Side-chain substitutions in a minibinder against a UspA domain protein

A protein surface that combines a β-strand with neighbouring helices poses two chemical problems: a binder must pair with the strand's backbone, and it must also accommodate a mixture of oily and polar side chains. The target here is a UspA domain protein from Actinomycetes, possibly one domain of a longer chain, and the binder has 70 residues. All structures and binding outcomes here are computational predictions, not measured results.

Target sequence: MAAKRIVVGVDGSEESKRALRWAARQAQLVGAELELITAWDIPVTFGVPVYADDVDLADAARQVLQETVAEVLGERPAVPVRPTVVQGQPARALVEASKDAELLVVGSRGRGGIVGALLGSTSDYCIRHAKCPIVVLHGDRDA

Starting binder: MYIEEKKIGDYNITIKIDDDGNWGLTISSKDNIIIVYFKHDDDDTDEKEVKEIALKKARKFLKQILEQLQ

In silico complex, binder last:
């Protein structure tokens, strides 16, 4: 029997942590694996990198993902977890991953969300383009 | 557009299905909102059949999510 897969966007924000916690409970309920996607890219202004020193941006993204997993799921998650670090736009990576996923889970806003908006750019794009059902979590407590 | 509203325990439930079979499920309480969206991508299916399929899917997700919340 092929394993079901739930994809979760993780950017270290509190909303992404709530999304991860919810997704893990759902994965346990339905017997699915989790794929966690964290994206990174080089900050640029008019095609020029902004303060790119010797920092490995992929490694920084990986650390955010690792810290989030440890904080939210602990050292021994109850479901299989596949962490994925991708260079590029987070929303496009999530939509691509949704093509064969059972479910895509995101918070309503992420780390870079617009003040006053209900949905961030990532969740809005995913709602429009996901290839599987998408769950958007919004609130101050665990679902 | 089809709209179904009900209350189960402390949760207010709304299911909305448009004419194209796109559906949304909202489960809300005083502290949390869970919204499930699915955009239908098949234009050849009869409008009535599309709505019935979408409703069945939305109710399936509702049952699963309520089970998690308990």
């Amino acid at each position: 029997m092929a394993a079901k897969r739930i994809v979760v966007g993780v950017d270290g924000s509190e909303e992404s942590k709530r999304a991860l916690r919810w997704a893990a409970r759902q994965a346990q309920l339905v017997g699915a694996e989790l794929e966690l996607i964290t994206a990174w890219d080089i900050p640029v202004t008019f095609g020029v990198p902004v303060y790119a020193d010797d920092v490995d941006l992929a490694d920084a993204a990986r650390q955010v993902l690792q810290e989030t997993v440890a904080e939210v799921l602990g050292e021994r998650p109850a479901v299989p977890v596949r962490p994925t670090v991708v260079q590029g736009q987070p929303a496009r990576a999530l939509v691509e991953a949704s093509k064969d996923a059972e479910l895509l889970v995101v918070g309503s806003r992420g780390r870079g969300g617009i003040v006053g908006a209900l949905l961030g750019s990532t969740s809005d794009y995913c709602i429009r383009h996901a290839k599987c059902p998408i769950v958007v979590l919004h609130g101050d407590r665990d679902a | 557009m089809y709209i179904e509203e009900k209350k189960i325990g402390d949760y207010n439930i709304t299911i909305k299905i448009d004419d194209d079979g796109n559906w949304g499920l909202t489960i809300s309480s005083k502290d949390n909102i869970i919204i499930v969206y699915f955009k239908h991508d098949d234009d050849d299916t009869d409008e009535k059949e599309v709505k019935e399929i979408a409703l069945k899917k939305a109710r399936k997700f509702l049952k699963q999510i309520l089970e998690q919340l308990q």

At the outset, the binder's fourth strand pairs with the target, forming backbone hydrogen bonds from I33, I35 and Y37 to target H138, V136 and I134, respectively. The binder's helix rests against target W22, R25, Q26, L103 and P133. Every substitution is in the binder, and each variant is compared with the working design, the best one found up to that point.

1. W23V/Q68N changes a strand residue with no lasting target contact and a helix residue that hydrogen-bonds to target W22 and Q26 and lies against W22 and R25. The variant ranks better and becomes the working design. N68 hydrogen-bonds to Q26 and the W22 backbone, bonds to R25 through its own backbone, and touches L29; binder D31 also gains a backbone bond to target D140. The shorter amide may fit more closely, although V23, still out of contact, could contribute indirectly.

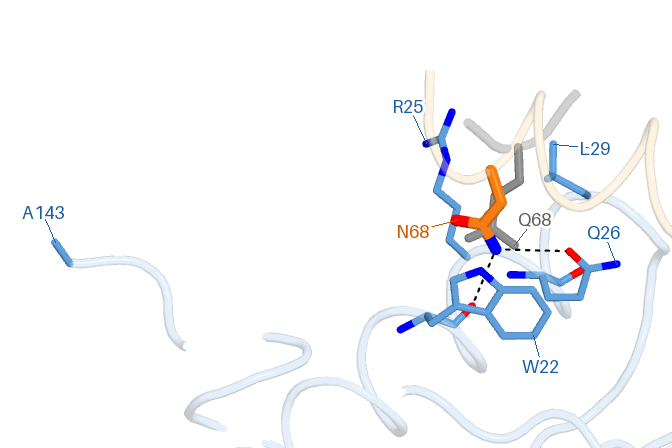
Q68N beside target W22, R25, Q26 and L29, with the old side chain gray, the new one orange and target residues blue. Each close-up shows one of several predicted models, with close polar atoms joined by dashes; a bond that most other predictions lack is treated as absent in the text.

2. I33T replaces a strand residue that pairs with the backbone of target H138 and also packs against that residue. Predicted binding is stronger, and the substitution is kept. T33 preserves the backbone bond but gives up the packing. A small polar group may suit the histidine's surroundings better than a hydrocarbon does.

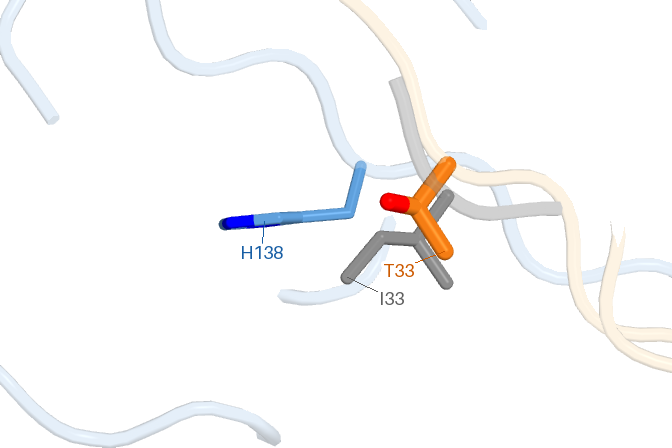
I33T next to target H138.

3. N68W/L69Q removes the amide bonded to target W22, R25 and Q26, along with a leucine that has no steady contact. The pair is predicted to impair binding. W68 lies against W22, Q26, L29 and V30 without hydrogen bonds, and Q69 only grazes the target. The added nonpolar contact probably fails to repay the lost bonds, though the two changes are not separated.

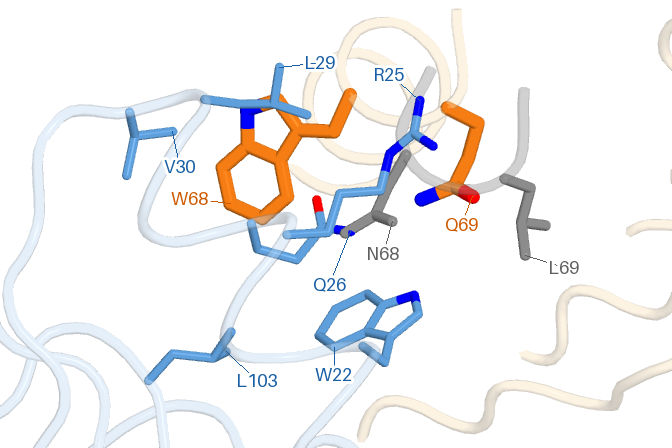
N68W/L69Q near target W22, R25, Q26, L29 and V30.

4. K39Y alters a strand lysine that hydrogen-bonds to the backbone of target R128. This variant ranks worse. Y39 finds no stable contact, suggesting that the ring cannot replace a flexible amine able to reach a backbone carbonyl.

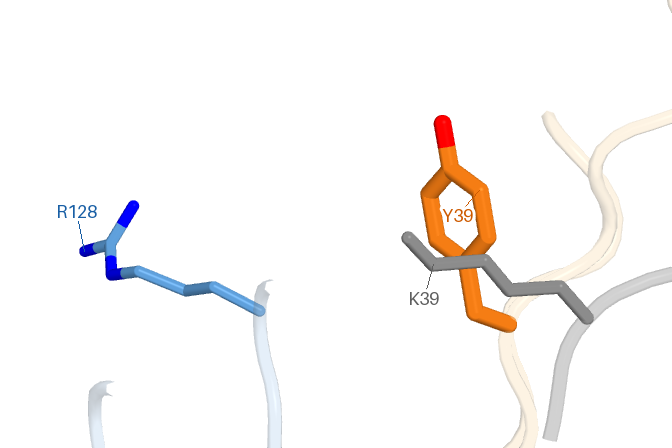
K39Y with target R128.

5. V36P/I65N replaces two hydrophobic residues, which rest on target V135 and W22, respectively. Predicted binding is far weaker, and the binder cannot be placed reliably on the target. Proline lacks a backbone NH and may distort the pairing strand, while asparagine removes nonpolar surface from the helix. Either could be responsible.

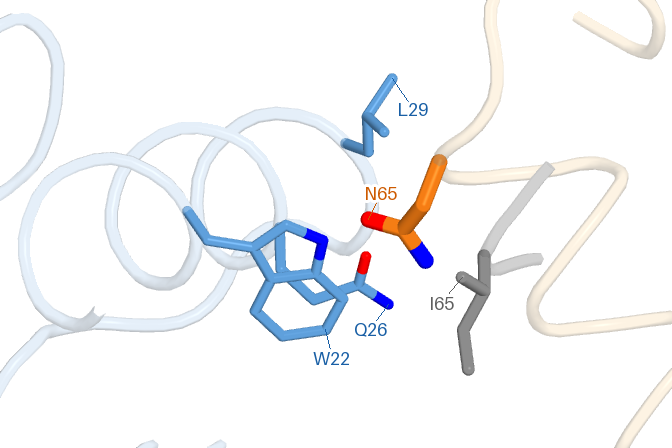
I65N near target W22, Q26 and L29, with the variant superimposed on the earlier design's pose.

6. I34L/Y37W changes the strand residue touching target L137 and the tyrosine that covers I127, I134 and V136. The result ranks far worse. L34 reaches W22 and V135 as well as L137, whereas W37 keeps its backbone bond to I134 but packs against I127 alone. The larger indole may fit this patch poorly, although the leucine may share the cost.

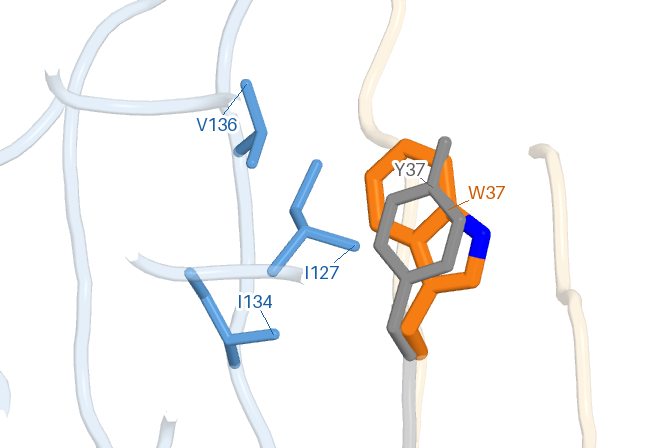
Y37W beside target I127, I134 and V136.

7. N68Y changes only the asparagine that hydrogen-bonds to target W22, R25 and Q26. It is expected to hurt binding. Y68 leans on W22 and R25 but loses all those bonds and the L29 contact. This single substitution supports the inference that a compact amide suits the position better than an aromatic ring.

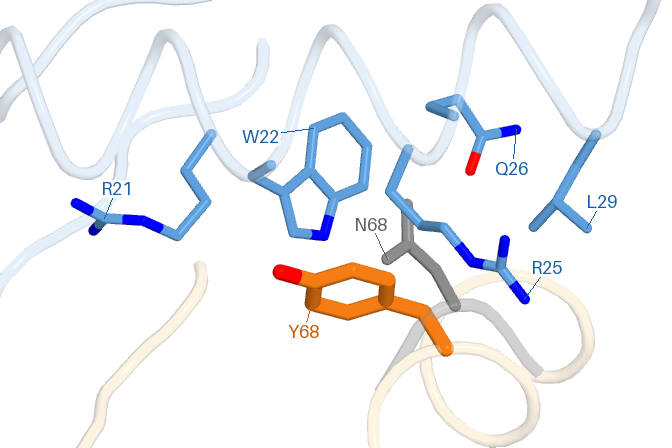
N68Y with target W22, R25, Q26 and L29.

8. I65L exchanges the helix isoleucine lying against target W22 for its isomer. The change is predicted to be harmful. L65 still touches W22, so the contacts offer no explanation; the different branching may matter.

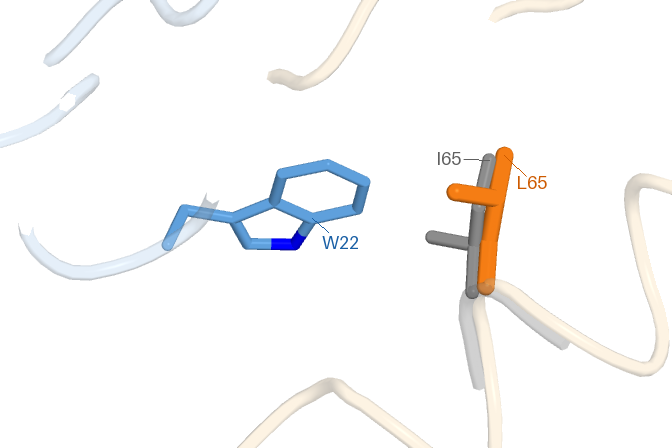
I65L next to target W22.

9. T33V/N68F puts hydrophobic residues in place of the threonine paired with target H138 and the asparagine bonded to the target helix. The variant ranks far worse. V33 only brushes L137 and H138, without the backbone bond, and F68 has no persistent contact. Both regions appear to loosen, and neither change can be blamed alone.

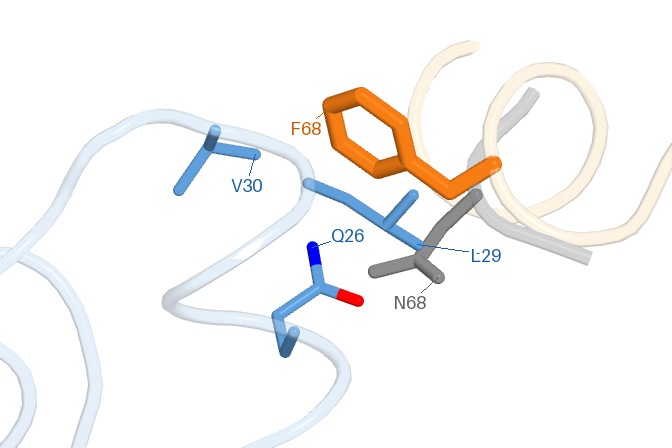
N68F near target Q26, L29 and V30, with the previous binder superimposed on the new pose.

10. I34S/L69Q replaces the isoleucine resting on target L137 and the noncontacting helix leucine. The pair is predicted to impair binding severely. S34 scarcely reaches V136 and L137, Q69 makes no steady contact, and binder D31 loses its bond to target D140. Serine is probably too small and polar to cover L137, but Q69 may also contribute.

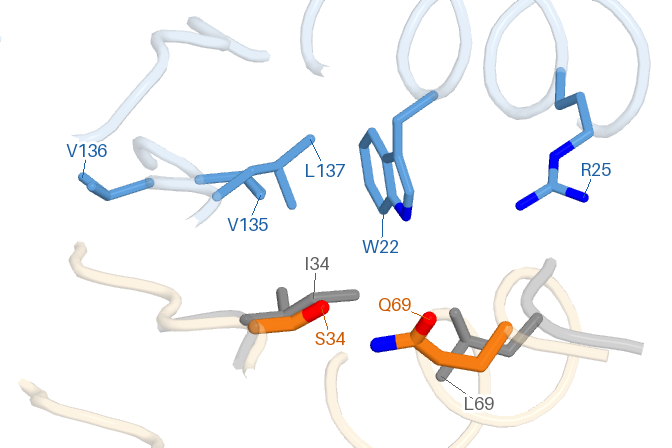
I34S/L69Q with target W22, R25, V135, V136 and L137.

11. T33L/I34L alters adjacent strand residues that contact target H138 and L137, respectively. Predicted binding is weaker. L33 retains the backbone bond and packs against H138, L34 touches W22 and L137, and the bond from binder D31 to target D140 disappears. Leucine favors strands less than the β-branched residues it replaces, which may offset the extra packing.

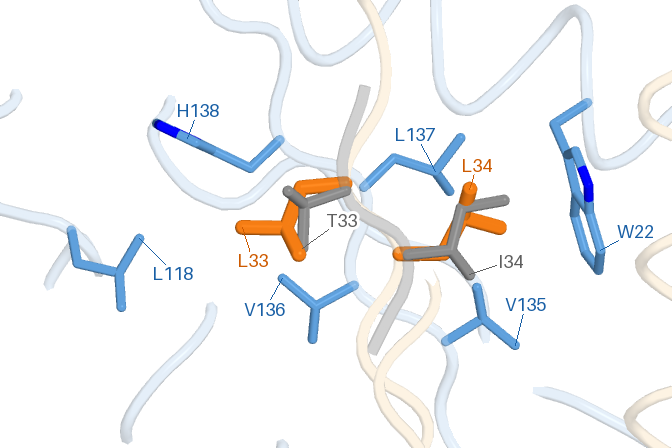
T33L/I34L beside target W22, L137 and H138.

12. K30M/F38S changes a loop lysine that grazes target D140 and a phenylalanine that sits on P133. The pair is predicted to be harmless but brings no gain, and is not kept. M30 has no lasting contact, while S38 still touches P133. Binder Q70 gains a backbone bond to target R25, and binder F61 leaves L103. A large ring at position 38 seems dispensable in this combination.

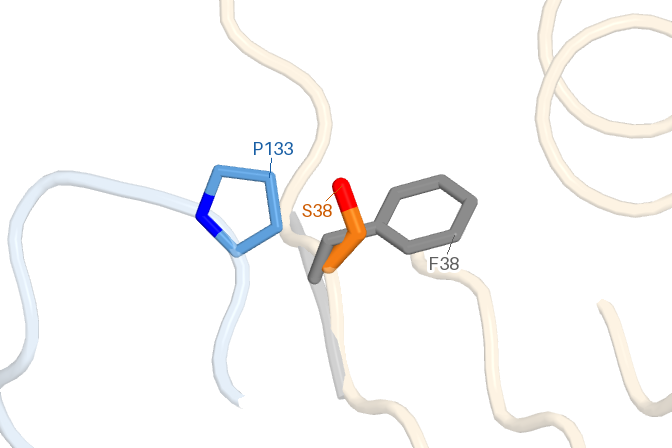
F38S next to target P133.

13. I35T replaces a strand residue whose contact is a backbone bond to target V136. This is predicted to improve binding and joins the working design. T35 keeps that bond and both hydrogen-bonds to and packs against H138. Binder T33 now packs on H138 too, although binder D31 loses its bond to target D140. Threonine probably helps by retaining β-branching while offering the histidine a hydroxyl.

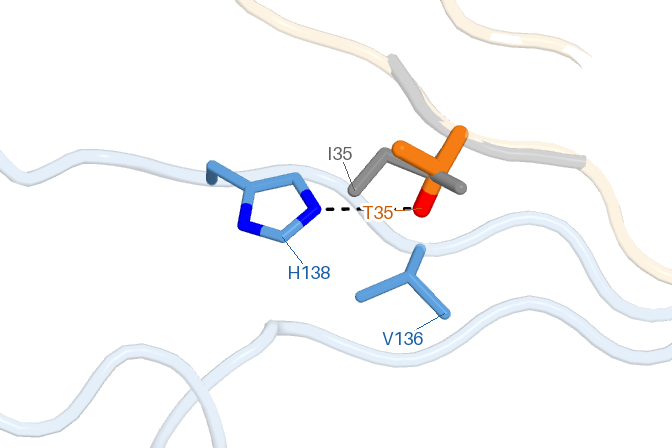
I35T with target V136 and H138.

14. I34L/Q64L changes the isoleucine, now touching target W22 and L137, and a helix glutamine at the fringe of Q26. The variant ranks worse. L34 adds contact with V135, and L64 remains marginal, so the contacts do not account for the decline. All three variants containing L34 rank lower, which suggests a preference for isoleucine, although none isolates it.

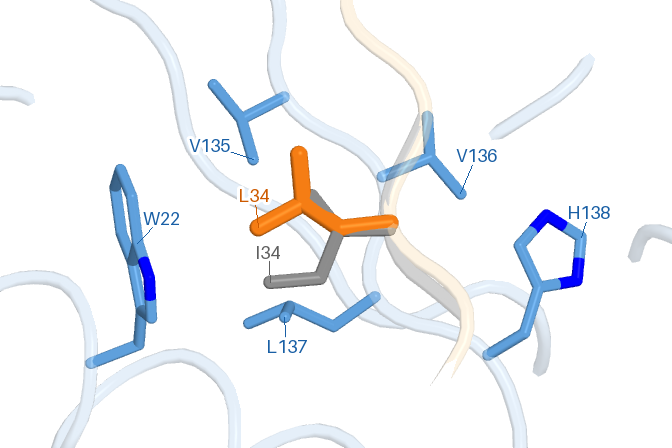
I34L beside target W22, V135 and L137.

15. H40I/Q64M replaces a loop histidine with no steady contact and the glutamine that grazes target Q26. Predicted binding is stronger, and both substitutions carry forward. M64 settles against W22 and Q26, while I40 stays out of contact. Binder I34, K39 and F61 lose their contacts with target W22, R128 and L103, respectively. Methionine's flexible nonpolar chain may reach where leucine does not, but an indirect effect of I40 remains possible.

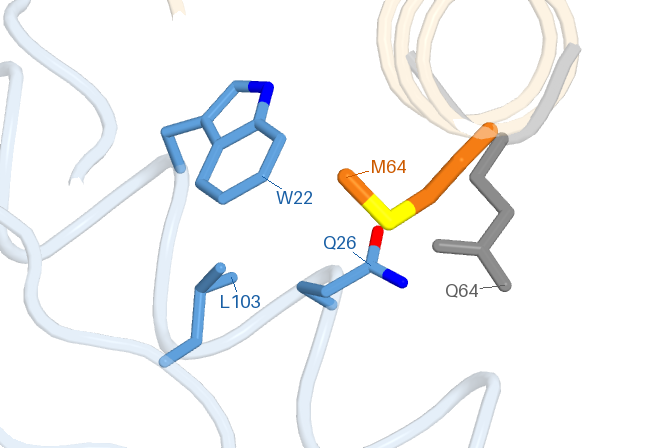
Q64M near target W22, Q26 and L103.

16. S28E adds a charge on the binder's third strand, where the serine has no regular target contact. The ranking is essentially unchanged, and the working design stands. E28 likewise makes no contact, which probably explains the neutral result, though binder F61 regains target L103.

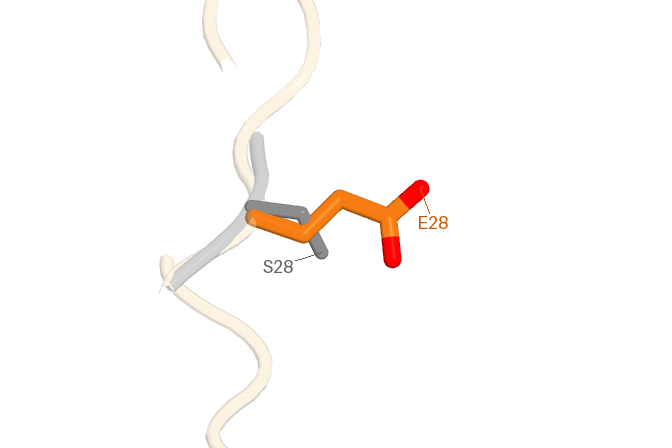
S28E, with no target residue close enough to be drawn.

17. T33H/I65V changes the threonine that pairs with and packs against target H138, and the isoleucine that by now only brushes W22. The pair is expected to help and is retained. H33 and V65 make the same contacts as their predecessors, but binder M64 gains target L103 and binder N68 adds a hydrogen bond to W22. The smaller valine may let the helix settle closer, or histidine may suit H138; the two effects cannot be distinguished.

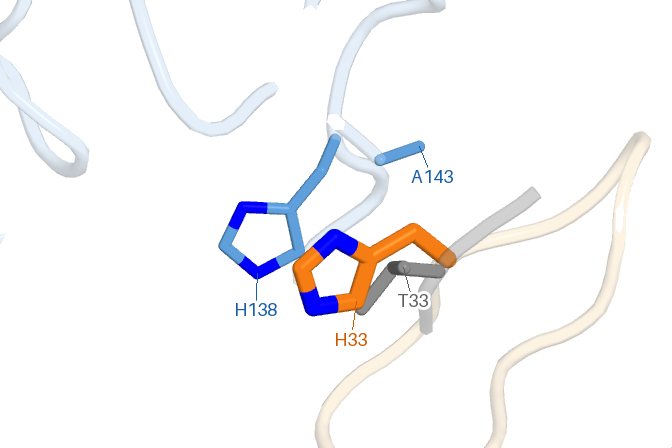
T33H near target H138 and A143.

Variant 17 is the best design overall. It carries W23V/I33H/I35T/H40I/Q64M/I65V/Q68N, ranks far better than the starting binder, and has a confidently predicted interface.

Final binder: MYIEEKKIGDYNITIKIDDDGNVGLTISSKDNHITVYFKIDDDDTDEKEVKEIALKKARKFLKMVLENLQ

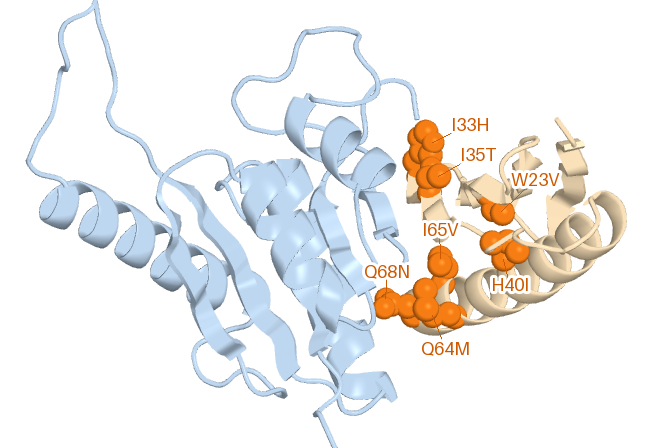
The final complex, with the target pale blue, the binder pale orange and side chains that differ from the start as orange spheres.

For this target, the predictions favor an intact binder strand whose positions 33, 35 and 37 pair with target H138, V136 and I134. Near H138 they favor polar side chains: threonine at 35, and threonine or histidine at 33. The best designs keep hydrophobic I34 and V36 against target L137 and V135, and Y37 across I127, I134 and V136. On the binder helix, the predictions favor a short amide at 68 for target W22, R25 and Q26 and, less certainly, methionine at 64 for W22, Q26 and L103, with isoleucine or valine at 65.

The predictions argue against aromatic residues at 68, leucine at 65 and tyrosine at 39. Proline at 36, leucine or serine at 34, tryptophan at 37, valine or leucine at 33 and asparagine at 65 also look unfavorable, although each appears only in paired substitutions.